Study questions on a minibinder for a Bacillus cereus group minor capsid protein

Target, minor capsid protein (Bacillus cereus group): MIEVIDYLMNHIKTKLSSTIVYAPIKVDTLEIGTVSSPKKSIALRLIPSPSGAQYLEGELINRSFQLLTKSPNQKEALASCEAITKELRKLTKGQQPQINNELKITIFEVYVEPAFVEITEAKEYIYTAMFRAEILEN
Starting binder, the first working design: DRELTQRLYMALNGFAVGLYDGFDPRDPAQRARMRARYDEAARRAREILRENPASPELRREIEAYIEFLRRRI

Modelled complex:
């Protein structure tokens, strides 16, 4: 499902300003900061999800994702997490995105709302949100 | 219930951030600290599950996430 994560990362970068998307979106891990060099970082992770279902002419696949936003500026990390979540909440409210000839995102929902996680030893603030996608594969 | 789901995942995410931010599994002291953080997070999530009615589906999801996090240590 790398195609889905790439679609999400590109959608976020395309729809939101560089003030909100203040760092390259990494897959899985955040950029490591230190006390002398704290970092701004954004990551999107693939996490466990329930099994899908099969249909006569396709397969319904469930995938879950986690957003992490990290910044030494707390309001910046929070604003990024909230704005990205707000944008992704809209992903399937209109037309369902067709990622390629084989994959369409049919449902995309937020099941953990933006929330504070912790302050790192480098005094970086981390926020998170979590999402579920239903994907039709033909 | 959305509030219960939020509480459960955020209890576990208090541990999970350590895995995402600079964890070196080759360092025995770091592994020990991460194991202790995992044990506490898993204990708290399971305590919330015992104290609150949760659907069978939510229970399975939380246990799967607990196991997913364990495998990362």
């Amino acid at each position: 499902m790398i195609e889905v994560i790439d679609y999400l990362m590109n959608h976020i970068k395309t729809k939101l300003s560089s003030t909100i998307v203040y760092a390259p979106i990494k897959v899985d891990t955040l950029e490591i900061g230190t006390v002398s060099s704290p970092k701004k970082s954004i990551a999107l992770r693939l996490i466990p999800s329930p099994s899908g279902a099969q249909y006569l002419e396709g397969e319904l696949i469930n995938r879950s994702f986690q957003l992490l936003t990290k910044s030494p500026n707390q309001k910046e990390a929070l604003a990024s997490c909230e704005a990205i979540t707000k944008e992704l909440r809209k992903l399937t409210k209109g037309q369902q995105p067709q990622i390629n000839n084989e994959l369409k995102i049919t449902i995309f929902e937020v099941y953990v709302e933006p929330a504070f996680v912790e302050i790192t030893e480098a005094k970086e603030y981390i926020y998170t949100a979590m999402f579920r996608a239903e994907i039709l594969e033909n | 219930d959305r509030e219960l789901t939020q509480r459960l995942y955020m209890a576990l995410n208090g541990f999970a951030v350590g895995l995402y931010d600079g964890f070196d599994p080759r360092d025995p002291a770091q592994r020990a600290r991460m194991r202790a953080r995992y044990d506490e997070a898993a204990r708290r999530a399971r305590e919330i599950l015992r104290e609150n009615p949760a659907s069978p589906e939510l229970r399975r999801e939380i246990e799967a996430y607990i196991e997913f996090l364990r495998r990362r240590i």

Everything said here about effects on binding comes from computed structures and a computed judgment of their interfaces, not from laboratory measurements.

What does the edit F to W at position 68, in the binder's third helix, do to the starting design? The predicted effect is neutral, so the working design stays as it was. Binder F68 rests against target I47 and P48, while W68 keeps only P48, and nearby Y65 loses its contact with target M130. Both side chains are large and aromatic, which probably explains why so little changes.

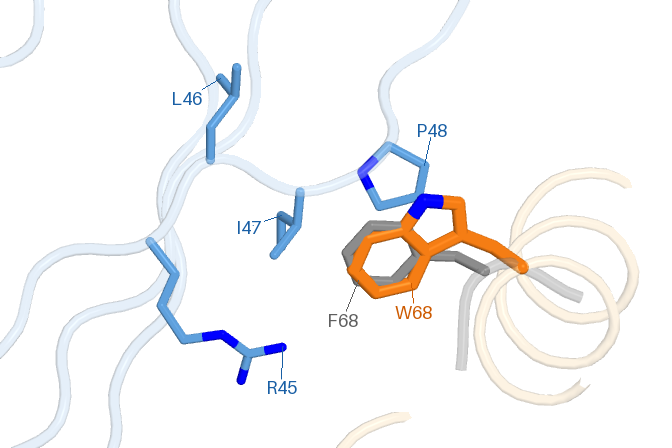
Close-up of the F to W edit at position 68, with the old side chain gray, the new one orange, and target residues R45, L46, I47 and P48 blue. Dashes in these pictures mark polar contacts in a single prediction; only those that persist from model to model count as bonds in the text.

Next, consider G to P at position 14, in the first helix. How does this variant compare? It is a better predicted binder, and P14 is carried forward. The reason is not visible at the site itself: glycine and proline alike make only slight contact with target V117 and E118. Elsewhere, binder V17 gains target L68 and D21 gains L30, but R2 loses a hydrogen bond to the backbone of V110 and Y65 loses M130. These contacts do not settle why the edit helps.

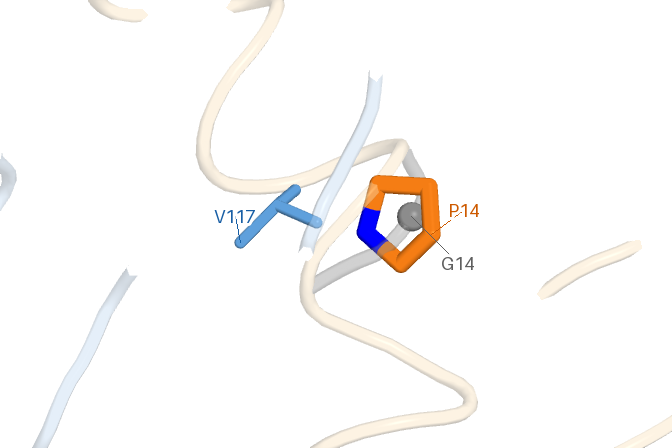
Close-up of the G to P edit at position 14, with target residue V117.

Two edits now arrive together: Q to N at position 6 in the first helix, and F to S at position 68 in the third. What is the result? The pair is predicted to be strongly damaging, and the working design is unchanged. Q6 touches target V112 and E113 and hydrogen-bonds to the backbone of E113; the shorter N6 loses that bond and nearly all contact. F68 rests on P48, which the small, polar S68 hardly meets. Both losses plausibly matter, but this variant cannot divide the blame.

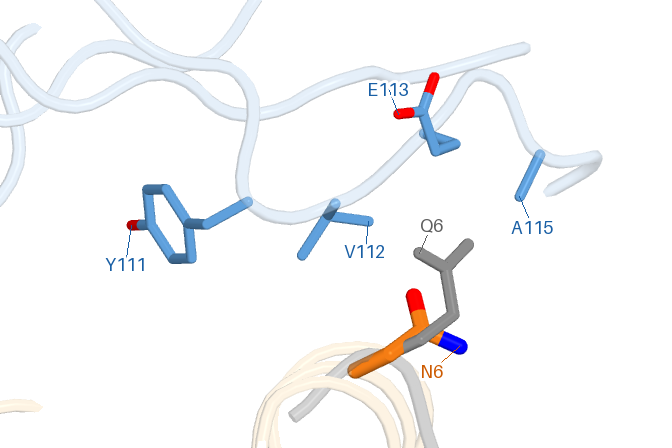
Close-up of the Q to N edit at position 6, with target residues Y111, V112, E113 and A115.

What if F to P at position 15, in the first helix, is combined with F to W at position 68? The pair scores above the working design in the predictions, and both edits are carried forward. Position 15 has no steady target contact before or after, and position 68 keeps its contact with P48. Binder A16 gains a hydrogen bond from its backbone to target R45, and Y65 regains M130. The tryptophan was neutral alone in the starting design, but that was without P14, so the gain cannot be assigned firmly to either edit.

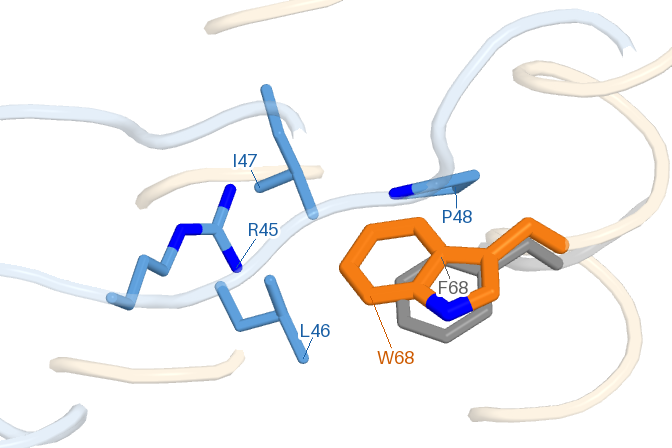
Close-up of the F to W edit at position 68, with target residues R45, L46, I47 and P48.

Y65 lies on the third helix. How does the working design fare with Y to I there? Predicted binding is greatly reduced, and the tyrosine stays. Y65 touches target P48 and M130; I65 keeps only P48. Binder Q6 also loses its contacts with E113, and M10 loses V117. A likely reason is that isoleucine, smaller and not aromatic, covers less of the target's surface here.

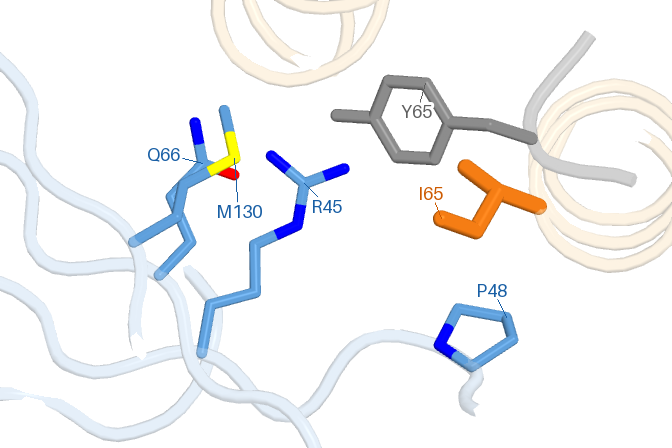
Close-up of the Y to I edit at position 65, with target residues R45, P48, Q66 and M130.

Consider a double variant in the first helix: A to E at position 16 and V to K at position 17. Is it a better or poorer predicted binder? It is a far poorer one, and neither edit is kept. In the working design, the backbone of A16 hydrogen-bonds to target R45, while V17 sits against L68, V117 and I126. In the variant, neither new side chain can be placed with confidence. Charged side chains probably suit this largely nonpolar patch badly, though the two edits are not separated.

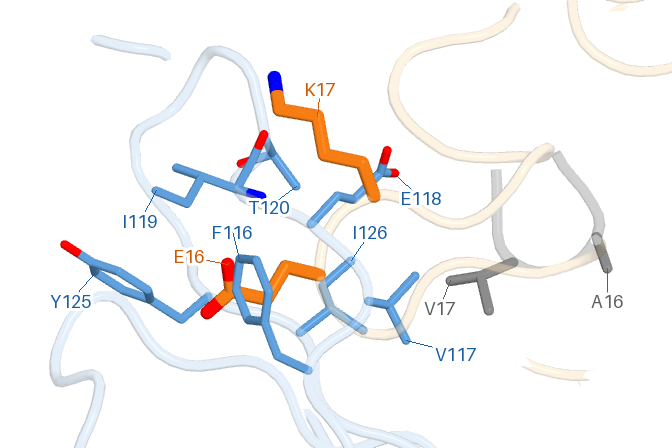
Close-up of the A to E edit at position 16 and the V to K edit at position 17, laid onto the earlier design's pose, with target residues including V117, E118 and I126.

M10 is another first-helix residue. What follows from M to F, which trades one nonpolar side chain for another? The predicted effect is strongly negative, so methionine remains. M10 touches target V112, A115, V117 and T128. F10 loses all four and meets only F116, lightly. Phenylalanine is bulkier and more rigid, and probably cannot fit where the flexible methionine does; being nonpolar is not enough.

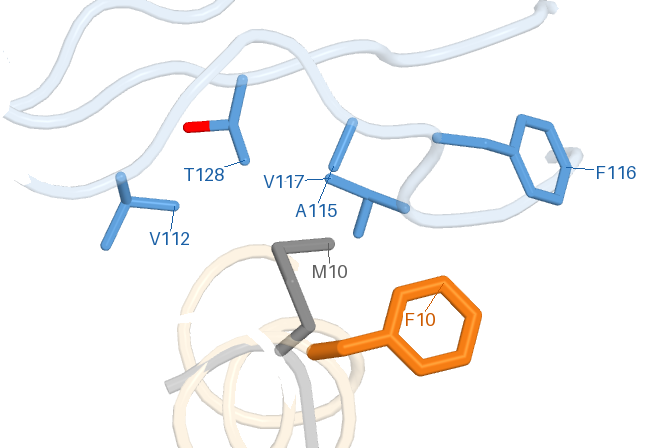
Close-up of the M to F edit at position 10, with target residues V112, A115, F116, V117 and T128.

One helical turn further along is N13. What does N to I do? This variant scores far below the working design in the predictions and is not adopted. N13 hydrogen-bonds to target Q66. I13 cannot, and instead touches V117 and T128, two residues that M10 then loses. Q6 also loses its bond to the backbone of E113. The likely lesson is that new nonpolar contact does not repay a lost polar partner and disturbed neighbors.

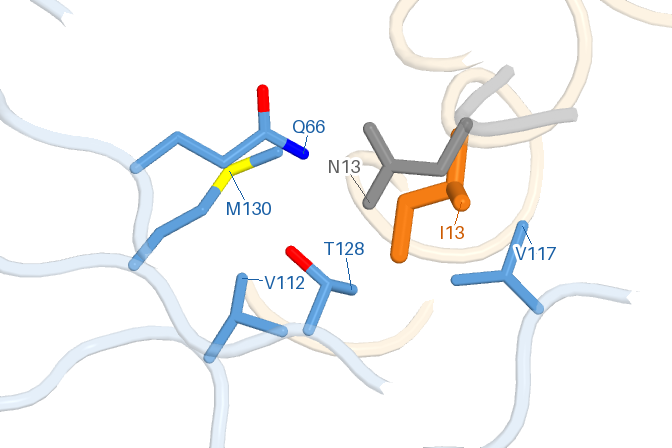
Close-up of the N to I edit at position 13, with target residues Q66, V112, V117, T128 and M130.

In the third helix, E61 faces target P50 and R132. How does E to I turn out? It is predicted to be highly damaging, and the glutamate stays. The contact with P50 survives, but the salt bridge with R132 is gone. A bulky nonpolar side chain is probably a poor match for a site beside a positive charge, though this variant alone cannot tell whether the lost charge or the added bulk matters more.

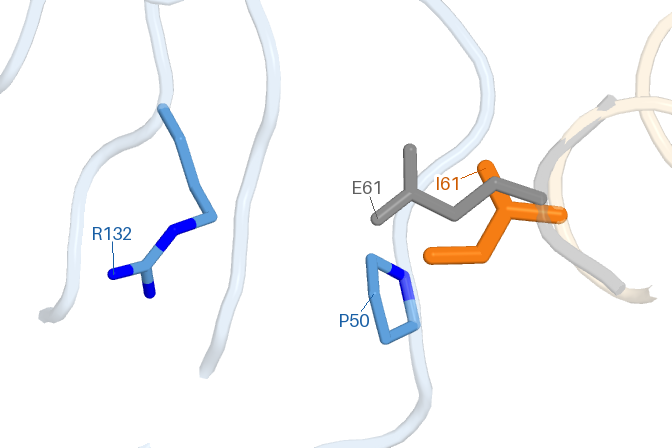
Close-up of the E to I edit at position 61, with target residues P50 and R132.

What happens with Y to E at position 9, in the first helix? Predicted binding is sharply reduced, and the working design keeps its tyrosine. Y9 rests against target Y111, V112 and M130, whereas E9 has no reliable predicted placement. The inference is simple: a negative charge replaces an aromatic side chain on a mostly nonpolar surface.

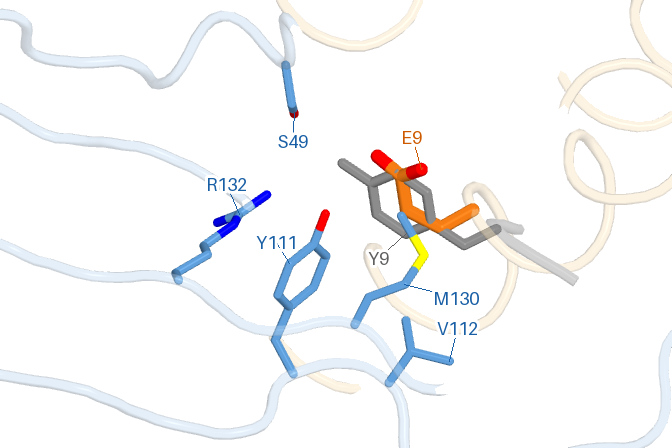
Close-up of the Y to E edit at position 9, with target residues S49, Y111, V112, M130 and R132.

Near the end of the same helix, Y20 touches target D28, T29 and R45, and its backbone hydrogen-bonds with the backbone of L30. What does Y to A do? The variant is a better predicted binder, and A20 joins the working design. The small side chain gives up D28 and T29 but keeps R45, and the backbone bond remains. Binder W68 also gains I47, while D21 loses some contact with K70. Perhaps the large tyrosine was not needed here, but the contact changes do not fully explain the gain.

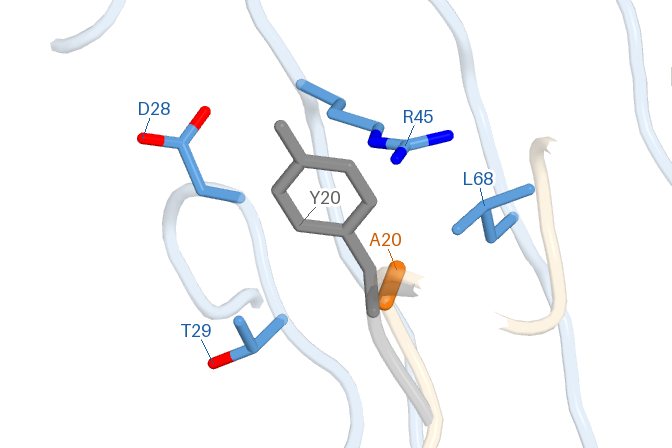
Close-up of the Y to A edit at position 20, with target residues D28, T29, R45 and L68.

Can position 17 take V to L, a slightly larger nonpolar side chain? The edit is predicted to be severely damaging, and valine stays. L17 still touches target V117 and I126 and adds E118, but loses L68. On the third helix, Y65 loses M130 and W68 loses I47. The extra size probably fits poorly, so this site seems sensitive to shape as well as polarity.

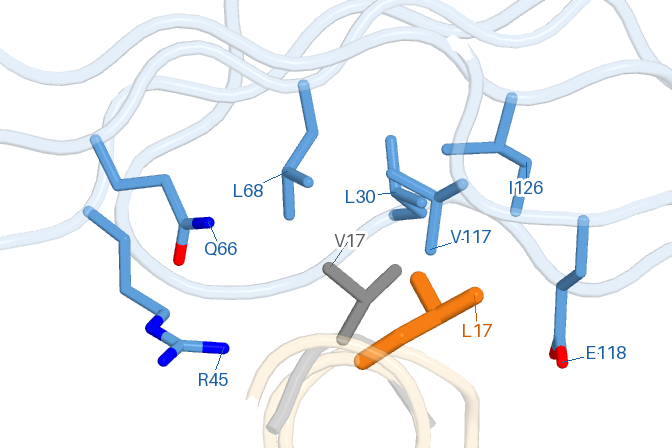
Close-up of the V to L edit at position 17, with target residues including L68, V117, E118 and I126.

Back at position 9, how does Y to Q compare, now with a polar but uncharged side chain? It is a poorer predicted binder, and it is not carried forward. Q9 still touches Y111, V112 and M130 and even adds a hydrogen bond to Y111. Yet Y65 loses M130, and W68 loses R45 and I47. Losing the aromatic ring is the likely cost, and one new hydrogen bond does not appear to cover it.

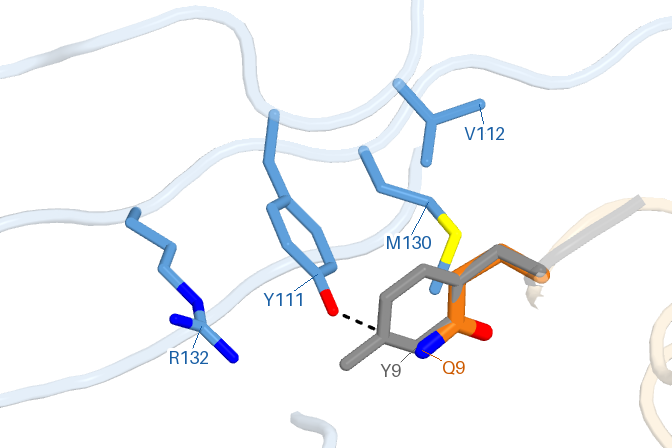
Close-up of the Y to Q edit at position 9, with target residues Y111, V112, M130 and R132.

D21 sits in the loop after the first helix. What does D to N change? Predicted binding is essentially unchanged, so the aspartate stays. D21 forms a salt bridge with target K70 but also lies near the negative charge of E124. N21 replaces the salt bridge with a hydrogen bond to K70 and removes the repulsion; both touch L30. The loss and the relief may roughly cancel.

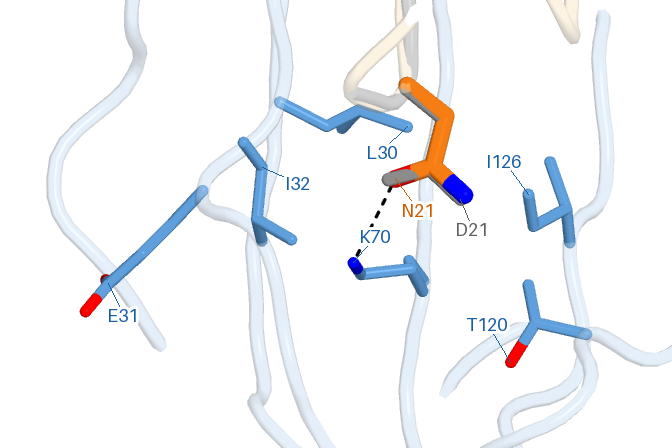
Close-up of the D to N edit at position 21, with target residues including L30, K70 and I126.

Position 61 returns with E to A. How does this smaller replacement do? It is predicted to be tolerated, with no real gain or loss, and the working design keeps E61. A61 still touches P50 but has no salt bridge with R132. Since isoleucine also lost that salt bridge and fared far worse, the bulk of isoleucine is the likelier problem, though the two were tested in slightly different working designs.

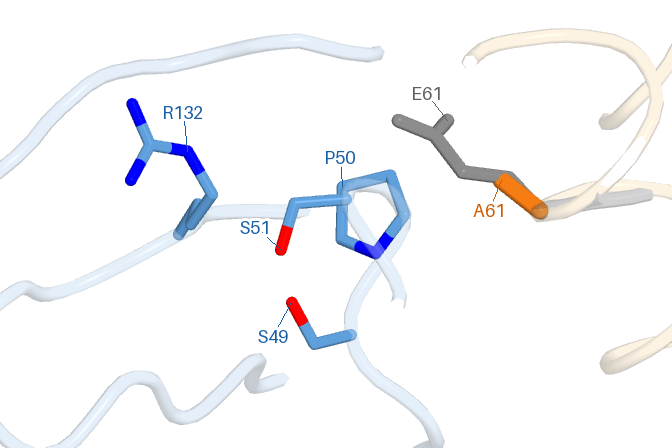
Close-up of the E to A edit at position 61, with target residues S49, P50, S51 and R132.

Finally, what does R to S do at position 60, also in the third helix? The predicted effect is neutral, and the arginine stays. Neither side chain makes a steady contact with the target, which fits the lack of change.

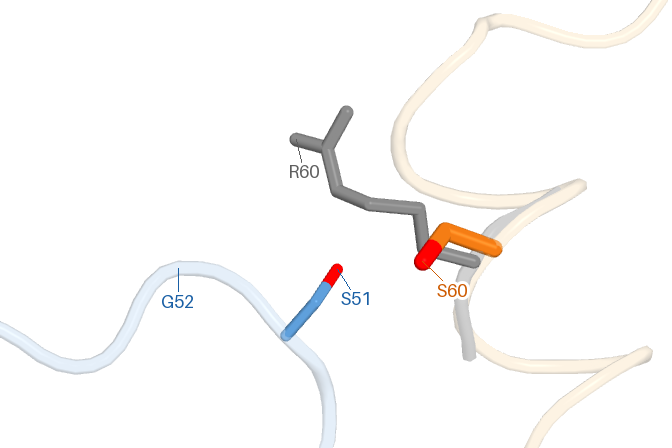
Close-up of the R to S edit at position 60, with target residues S51 and G52.

The best design is therefore the one carrying P14, P15, A20 and W68, and it is predicted to be a far better binder than the start.

Final design: DRELTQRLYMALNPPAVGLADGFDPRDPAQRARMRARYDEAARRAREILRENPASPELRREIEAYIEWLRRRI

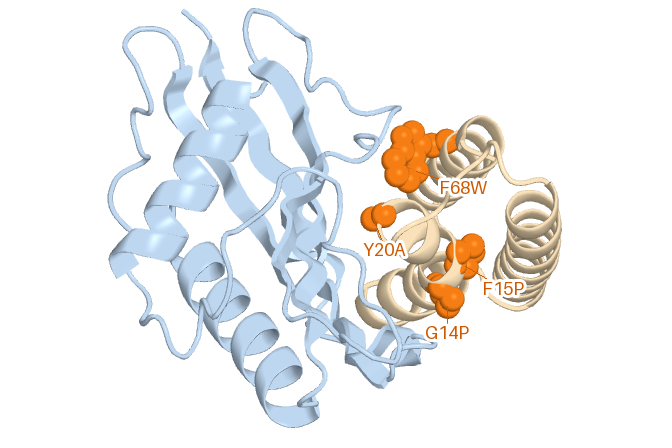
The whole final complex, with the target pale blue, the binder pale orange, and the side chains that differ from the start shown as orange spheres.

What does this target want from a binder? The predictions favor a first helix whose nonpolar side chains match the surface closely. Position 9 wants an aromatic residue, since glutamine is worse and glutamate much worse. Position 10 favors flexible methionine over phenylalanine, and position 17 favors valine over the larger leucine. Among these, N13 should stay polar to meet Q66. Q6 probably helps through E113, but it was tested only alongside another edit. Position 20 does better small.

On the third helix, position 65 favors tyrosine over isoleucine, and position 68 accepts either large aromatic residue; serine there is suspect, though not tested alone. At the edges, charge is more negotiable: D21 can become asparagine and E61 can become alanine at little predicted cost. What to avoid is bulky nonpolar side chains at 13 and 61, charge at 9 and probably around 16 and 17, and the assumption that any new contact is a gain. The prolines at 14 and 15 came with improvements that direct contacts do not explain, and the one at 15 was never tested alone, so they are the least certain lessons to carry elsewhere.